Refining a nanobody against an archaeal winged helix-turn-helix protein

The starting design was a 117-residue nanobody with no settled position on its target, an archaeal ArnR1-like winged helix-turn-helix domain-containing protein. All structures and binding outcomes here were computed, not measured.

Target: MTRDRRSKLDLYADILEAIKEKSRKTHIVYKANLNFKRCEDYLQELKDNGLIKVKAHSPLQWDVTEKGKEFLEKYDQLRDLLPR

Starting nanobody: EVQLVESGGGLVQPGGSLRLSCVGSGRSLGYGSPGWYRQAPGQEPEFLARIYYLGSTEYADSVKGRFTISRDLAKSTVYLQMDYLKPEDTAVYYCNARRGSRGSEAWGQGTQVTVSS

In silico complex, binder last:
């Protein structure tokens, strides 16, 4: 039974942080607590939205774009507005 | 695993200055939103400052204008410059780093700051 109740924004933040640590898919799957298929789907979404770009193809590696870095800043700022 | 180590605390006279440092292990600290908190005995922890991913900052009203947060990403270090210190600033100061959606916060062991004549 899955217990992943993260919003899409939460998942994006986790994937972006994982990419900045190591940009390989297996690392991203592990650090973002995803299965392989979901990770592929989210990576495509992030690429389509301009939050990441391809860094290398053999092996496939990703970089966080400037837009992706802006997403992370705004995400953390929103967290500070929430009750603690 | 991320470890945070604060340093730079000590005894200082009222009106004096101190600079606190927080060094993180691993690459992940340099990409988070590190911040500073303090706690005096018998009181709730107090947020002081945070520096966000692209460098914008937020300060608690109690320290705005006297404290400045900054960072050196190459050294995985965040700083808190504390000027015009008052006895009320006496506390243990903690750095904190947030990463991802939840359960990613790391805290240091704390460094004592004492402002006394």
């Amino acid at each position: 039974m899955t217990r992943d109740r993260r919003s899409k924004l939460d998942l994006y933040a986790d994937i972006l942080e994982a990419i900045k640590e190591k940009s390989r898919k297996t690392h991203i799957v592990y650090k973002a607590n995803l299965n392989f298929k979901r990770c592929e789907d989210y990576l495509q979404e992030l690429k389509d939205n301009g939050l990441i770009k391809v860094k290398a193809h053999s092996p496939l590696q990703w970089d966080v774009t400037e837009k992706g870095k802006e997403f992370l800043e705004k995400y953390d700022q929103l967290r500070d507005l929430l009750p603690r | 695993e991320v470890q945070l180590v604060e340093s730079g605390g000590g005894l200082v006279q009222p009106g004096g200055s101190l600079r606190l440092s927080c060094v993180g292990s691993g690459r992940s600290l340099g990409y988070g939103s590190p911040g500073w908190y303090r706690q005096a005995p018998g009181q709730e922890p107090e947020f002081l400052a945070r520096i966000y991913y692209l460098g914008s900052t937020e300060y608690a009203d109690s320290v705005k204008g006297r404290f400045t947060i900054s960072r050196d990403l190459a050294k995985s270090t965040v700083y808190l410059q504390m000027d015009y210190l008052k006895p009320e600033d006496t506390a243990v100061y903690y750095c904190n780093a947030r990463r991802g959606s939840r359960g990613s916060e790391a805290w240091g062991q704390g460094t004592q700051v004492t402002v006394s004549s």

Residues are numbered sequentially along each chain, not by an antibody scheme. Every swap was made in the nanobody's CDR loops, and each candidate was compared with the parent, the best design up to that point.

The first candidate, with S56L in CDR2 and S101Q in CDR3, behaved as a compromised binder in the prediction. Neither it nor the parent docked reliably, so no contact could explain the difference.

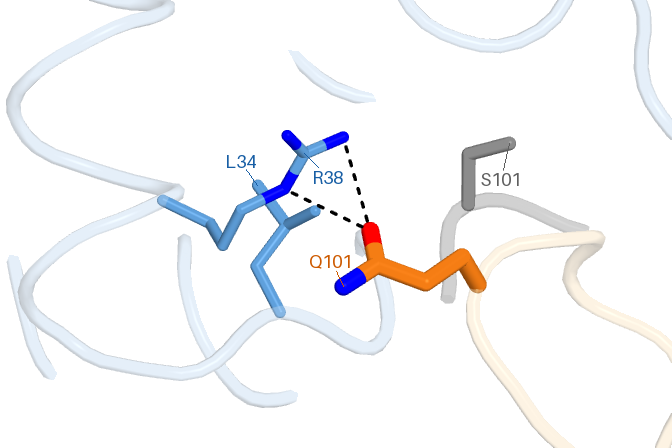
S101Q near target L34 and R38, with the parent laid onto the candidate's pose, the old side chain in gray, the new one in orange and target residues in blue. These views use one predicted model apiece and draw its polar contacts as dashes; the description keeps to bonds found in a majority of the models.

The candidate with R50K, S56P and S101N was expected to bind less tightly than the parent. Proline restricts a loop's backbone, but without a dependable pose its part could not be judged.

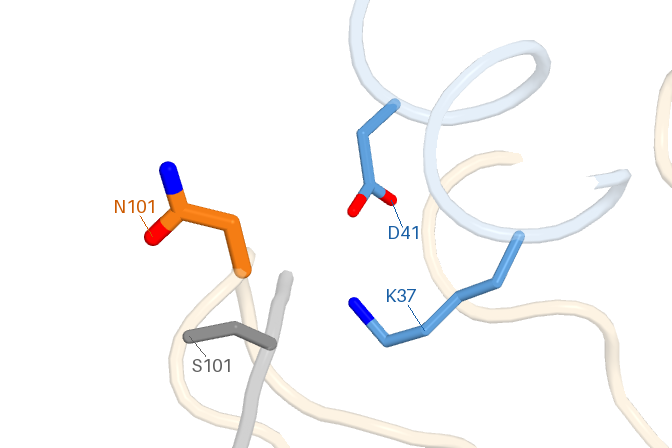
S101N near target K37 and D41, with the parent laid onto the candidate's pose.

With Y53R, L54Y, S56H and G100K in place, the parent remained the better predicted binder. Adding positive charge to CDR2 and CDR3 in this combination did not settle the nanobody on a site.

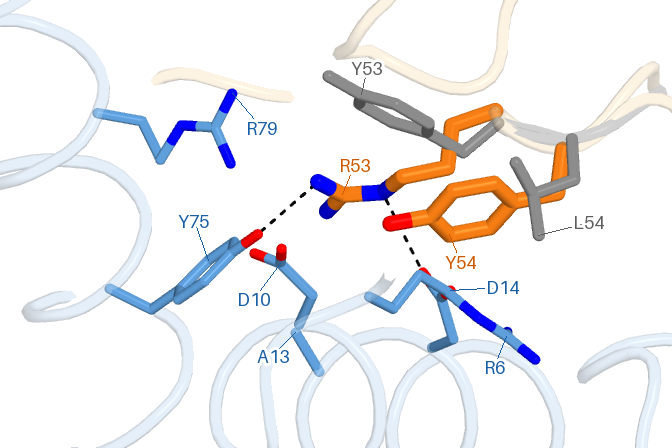
Y53R and L54Y near target D10, D14, Y75 and R79, with the parent laid onto the candidate's pose.

When S33F was applied in CDR1, modelled binding weakened. A large ring replaced a small hydroxyl side chain, and the placement stayed too uncertain to show why that hurt.

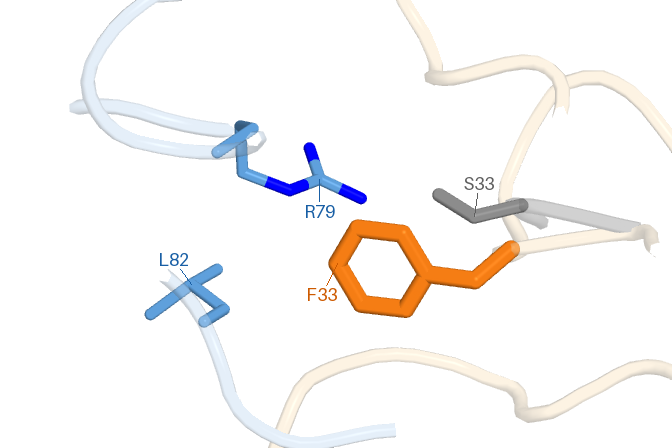
S33F near target R79 and L82, with the parent laid onto the candidate's pose.

Y31W, G55S, S56G and G100R together produced looser predicted binding. Again there was no trustworthy interface to interpret, and the starting design stayed the parent.

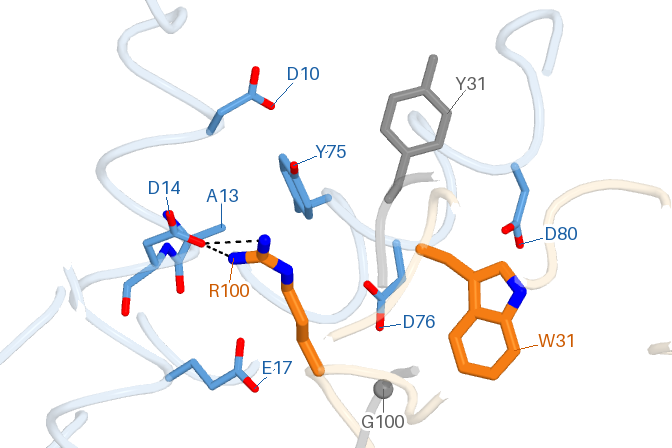
G100R and Y31W near target D14, E17, D76 and D80, with the parent laid onto the candidate's pose.

Assessed against the target, the candidate with Y31W and S104N was predicted to bind more strongly, and it became the parent. It had a defined pose, in which the amide of N104 in CDR3 hydrogen-bonded to target D14 while W31 in CDR1 made no lasting contact. Asparagine suits a carboxylate partner, although neither swap was tested alone.

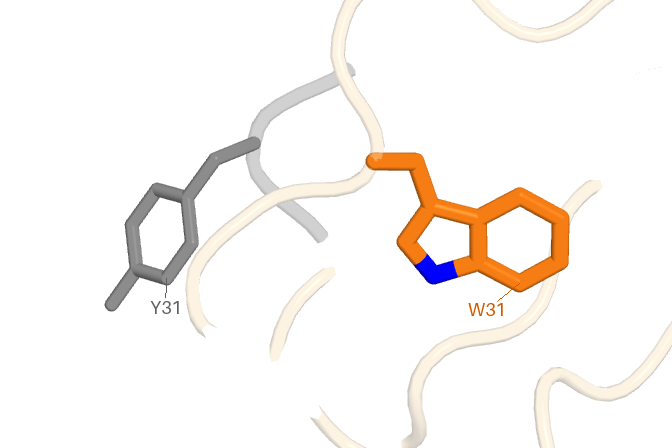
Y31W, with the parent laid onto the candidate's pose and no target residue close enough to draw.

The candidate with Y53F, G55R, E58Q and S101Y behaved as a severely compromised binder in the model. In the parent, Y53 lay against target K69, L72 and E73, G55 grazed target E73, and E58 had no regular partner. Nanobody S101 rested on target D10 and hydrogen-bonded to target D14. The candidate lost its defined pose, perhaps because bulky residues crowded places that small ones had filled.

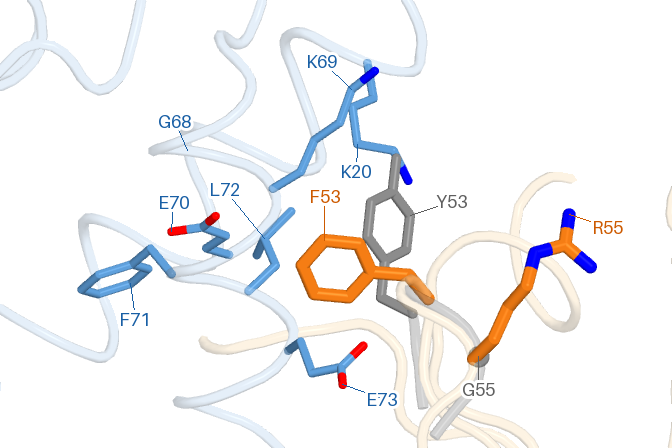
Y53F and G55R near target K69, L72 and E73, with the candidate laid onto the parent's pose.

L29I, S101R and N104S were expected to make the nanobody bind far less tightly. L29 had no steady contact to lose, but S101 and N104 had both hydrogen-bonded to target D14. Changing them together may have removed an anchor, since the candidate no longer docked convincingly.

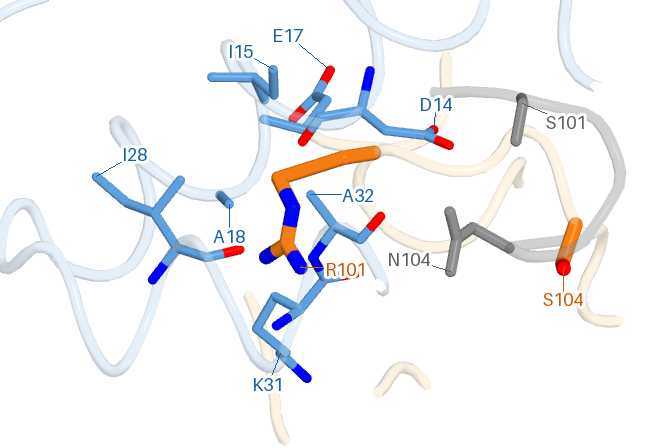
S101R and N104S near target D14, E17 and K31, with the candidate laid onto the parent's pose.

With R98Q and R102E in CDR3, the parent was by far the better predicted binder. Both arginines had sat near the like charge of target R79, so replacing them might have seemed helpful. However, R98 also leaned on that residue and formed a salt bridge with target D80, which neutral glutamine cannot do. That loss may explain why the pose dissolved.

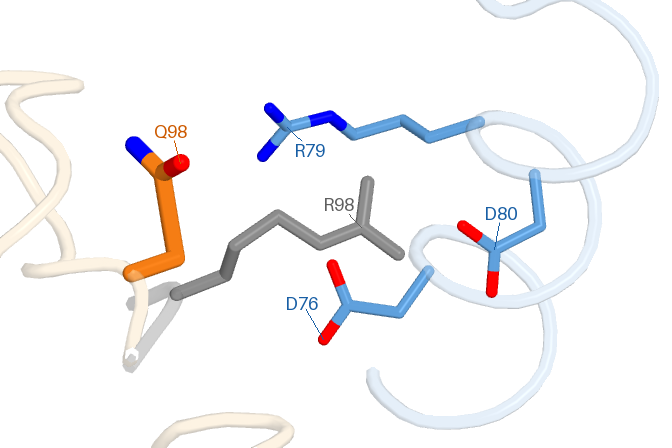
R98Q near target D76, R79 and D80, with the candidate laid onto the parent's pose.

When Y53R, G55D and R99S were applied, computed binding weakened and the pose became uncertain. Arginine replaced the ring beside target K69 and L72, and aspartate arrived next to the like charge of target E73. Serine could not keep the salt bridge from nanobody R99 to target E21. The swaps' separate effects were unresolved.

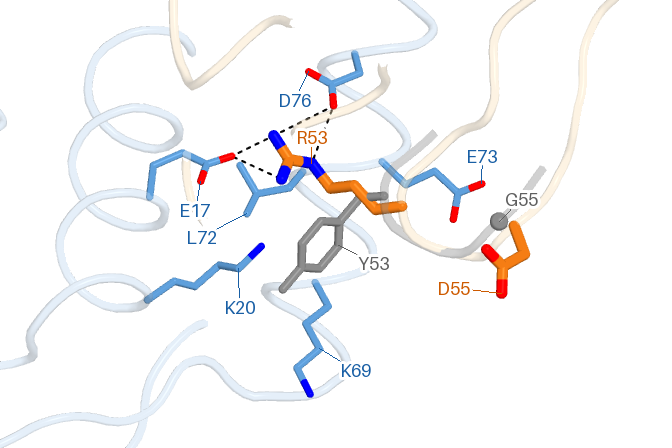
Y53R and G55D with target K20, K69, L72 and E73.

L29I, R99G and R102I produced about the same predicted binding as the parent, which was retained. Position 29 stayed out of contact. G99 only brushed target D14 and E17, giving up arginine's packing on E17, its salt bridge to E21 and its proximity to the positive K31. I102 lightly touched target R79 without repelling it. Lost attraction and relieved repulsion may have cancelled, and the bridge to E21 appeared dispensable here.

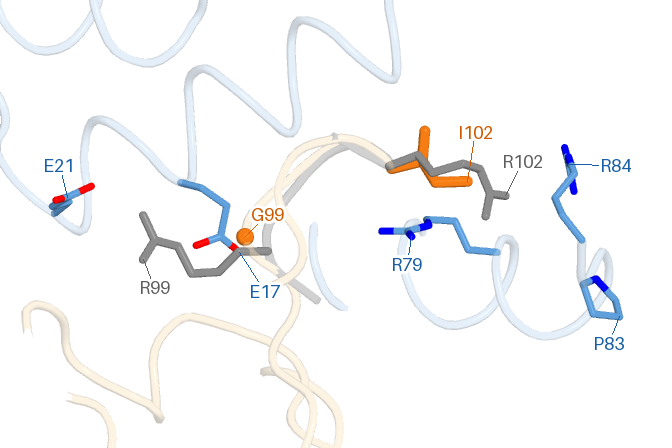
R99G and R102I with target E17, E21 and R79.

Assessed for binding, the candidate with L29F, Y52W and R98S was predicted to hold the target much less strongly, and it had no reliable pose. Unlike L29, both Y52 and R98 had been engaged. Y52 in CDR2 lay along target E73, D76, Q77 and D80, hydrogen-bonding to D80. Tryptophan is bulkier and lacks tyrosine's hydroxyl, while serine gave up R98's salt bridge, so both links to target D80 were probably disturbed.

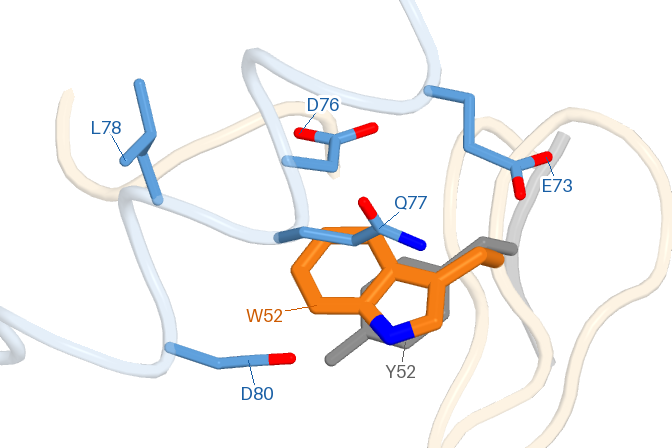
Y52W near target E73, D76, Q77 and D80, with the candidate laid onto the parent's pose.

The candidate with W31D, R99G, G100F and R102I behaved as an improved binder in the prediction and became the parent. The pose shifted. D31 met target K20 in a salt bridge, where tryptophan had found no partner. F100 kept glycine's backbone hydrogen bond to target R79, added one to E17, and set its ring against target E17 and L72. The G99 backbone also bonded to target R79, and I102 made only glancing contacts.

Elsewhere, R98 gained a salt bridge to target D76, and backbone hydrogen bonds joined Y53 to target E73 and S101 to target E17. Some contacts from nanobody S33 and S101 were lost. Since R99G and R102I had been part of a neutral candidate, the new ring or the new charge pair probably mattered, perhaps helped by glycine's flexibility.

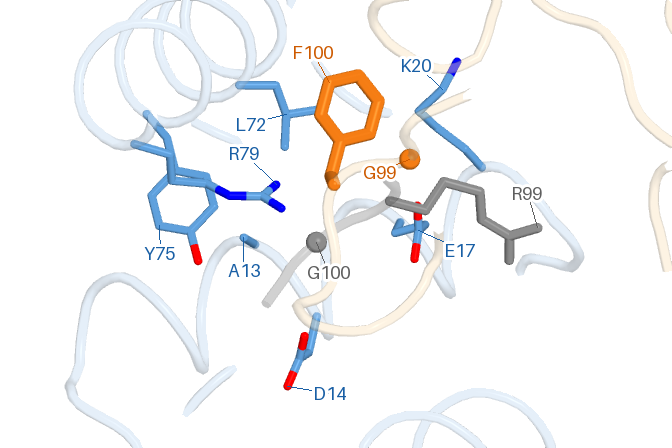
G100F and R99G with target E17, K20, L72 and R79.

The F100E candidate was expected to bind far less tightly than the parent. This lone swap replaced the ring against target E17 and L72 with a carboxylate, and no dependable pose remained. The likely reasons were lost nonpolar packing and repulsion from target E17.

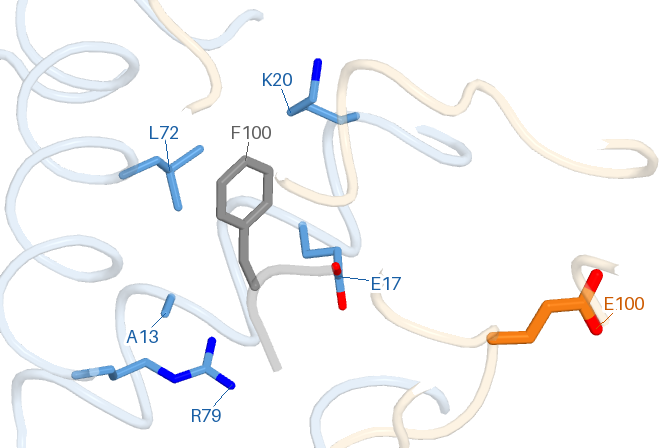
F100E near target E17, L72 and R79, with the candidate laid onto the parent's pose.

With S56M, the parent stayed the better predicted binder. The serine had hydrogen-bonded to target E73 and Q77, whereas methionine merely skimmed them, and the backbone bond between nanobody Y53 and target E73 also disappeared. This spot seemed to reward a small polar group over a long oily one.

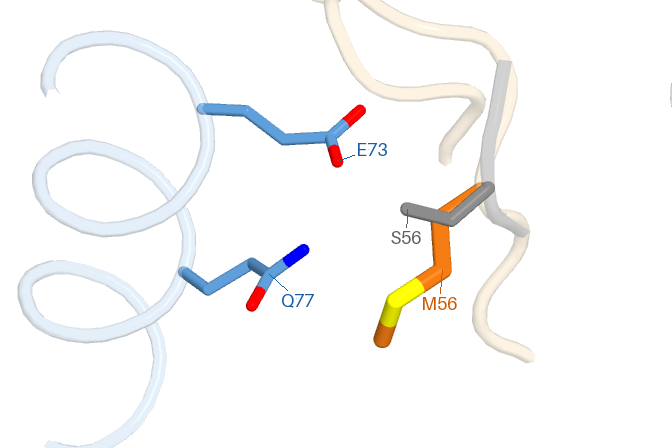
S56M with target E73 and Q77.

When Y52K, L54Q, S56T and R98N were applied, modelled binding weakened sharply and the pose was lost. The swaps altered Y52 and R98, which both held target D76 and D80, along with S56 and with L54, which lay across target K69, E70 and E73. Positive charge at position 52 did not rescue the combination, though no single swap could be blamed.

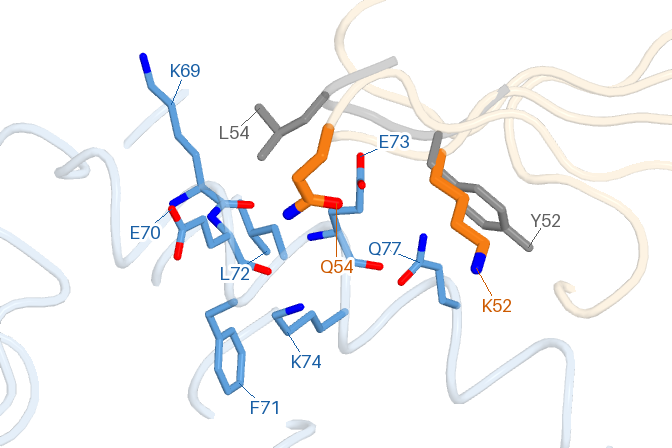
Y52K and L54Q near target K69, E70, E73 and Q77, with the candidate laid onto the parent's pose.

L54D alone produced much looser predicted binding, with no settled pose. Leucine had covered target K69, E70 and E73, whose long side chains offer nonpolar stems, and had made a backbone hydrogen bond to E73. Aspartate offered less packing and brought negative charge beside the glutamates, which probably outweighed any attraction to the lysine.

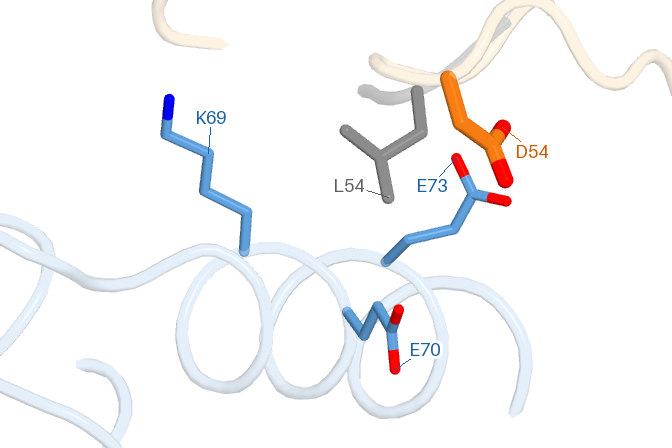
L54D near target K69, E70 and E73, with the candidate laid onto the parent's pose.

Assessed next, the P34N candidate was predicted to bind more strongly and became the parent. The contacts did not explain this. Neither residue at this CDR1 position steadily touched the target, while D31 and Y53 each lost a contact with target K20 and Y52 stopped packing against target D80. Removing proline may have relaxed the backbone.

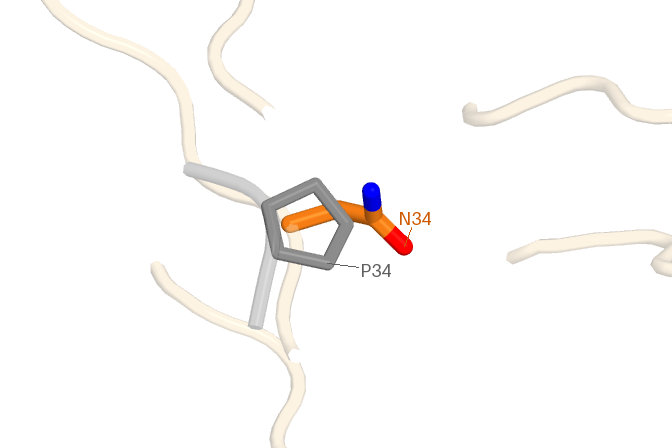
P34N, with no target residue close enough to draw.

The candidate with Y53L, E58R and S101R behaved as an improved binder in the model and was kept. L53 preserved the packing on target K69 and L72 and the backbone bond to E73, but left K20. R58 reached target D80, where glutamate had made no steady contact. R101 traded serine's side-chain hydrogen bonds for salt bridges with target E17 and E21, lying along target D14, E17 and K31 despite the lysine's like charge. Y52 regained its packing on target D80, and D31 lost its bridge to target K20.

Added positive charge plausibly suited this acidic surface, though the swaps were not separated. S101R had also appeared in a much weaker candidate before the pose shifted, so its value may depend on its neighbours.

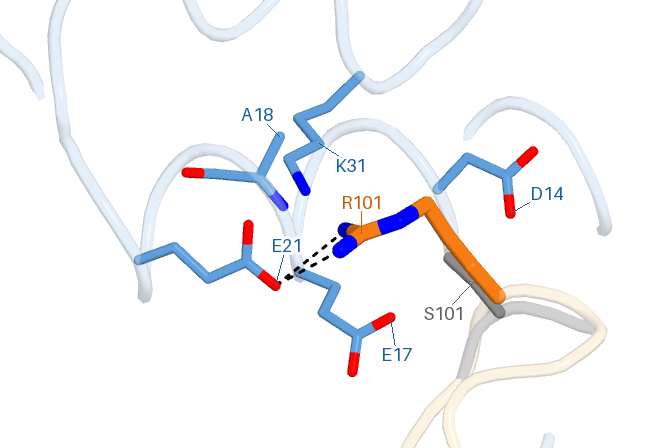
S101R with target D14, E17, E21 and K31.

That candidate was the best overall, with a confidently modelled interface and far better predicted binding than the start. It carried Y31D, P34N, Y53L, E58R, R99G, G100F, S101R, R102I and S104N.

Final nanobody: EVQLVESGGGLVQPGGSLRLSCVGSGRSLGDGSNGWYRQAPGQEPEFLARIYLLGSTRYADSVKGRFTISRDLAKSTVYLQMDYLKPEDTAVYYCNARGFRIGNEAWGQGTQVTVSS

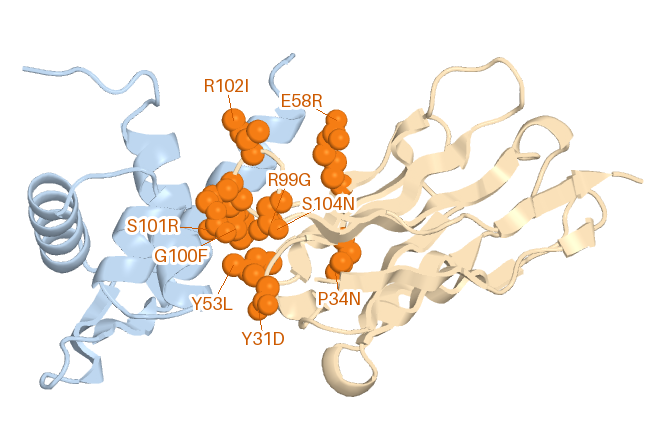
The whole final complex, with the target in pale blue, the nanobody in pale orange and side chains that differ from the start as orange spheres.

The predictions favor a binder that meets this target's acidic helices with positive charges, hydrogen-bond donors and well-placed nonpolar groups. At target D76 and D80, they favor the nanobody's R98 and Y52, supported by S33, R50 and R58. Along target K69 to Q77, they favor nonpolar packing at nanobody positions 53 and 54 and a small hydroxyl at 56. Around target E17, they favor a ring at 100 that also reaches target L72, an arginine at 101 that also reaches target E21, and an amide at 104, with the CDR3 backbone bonding to target R79. Asparagine was preferred to proline at 34, for reasons that remained unclear.

The clearest things to avoid are acidic side chains at nanobody positions 54 and 100 and methionine at 56. Replacing Y52 or R98 also looks risky, since every candidate that did so had far weaker predicted binding, although each carried other swaps as well.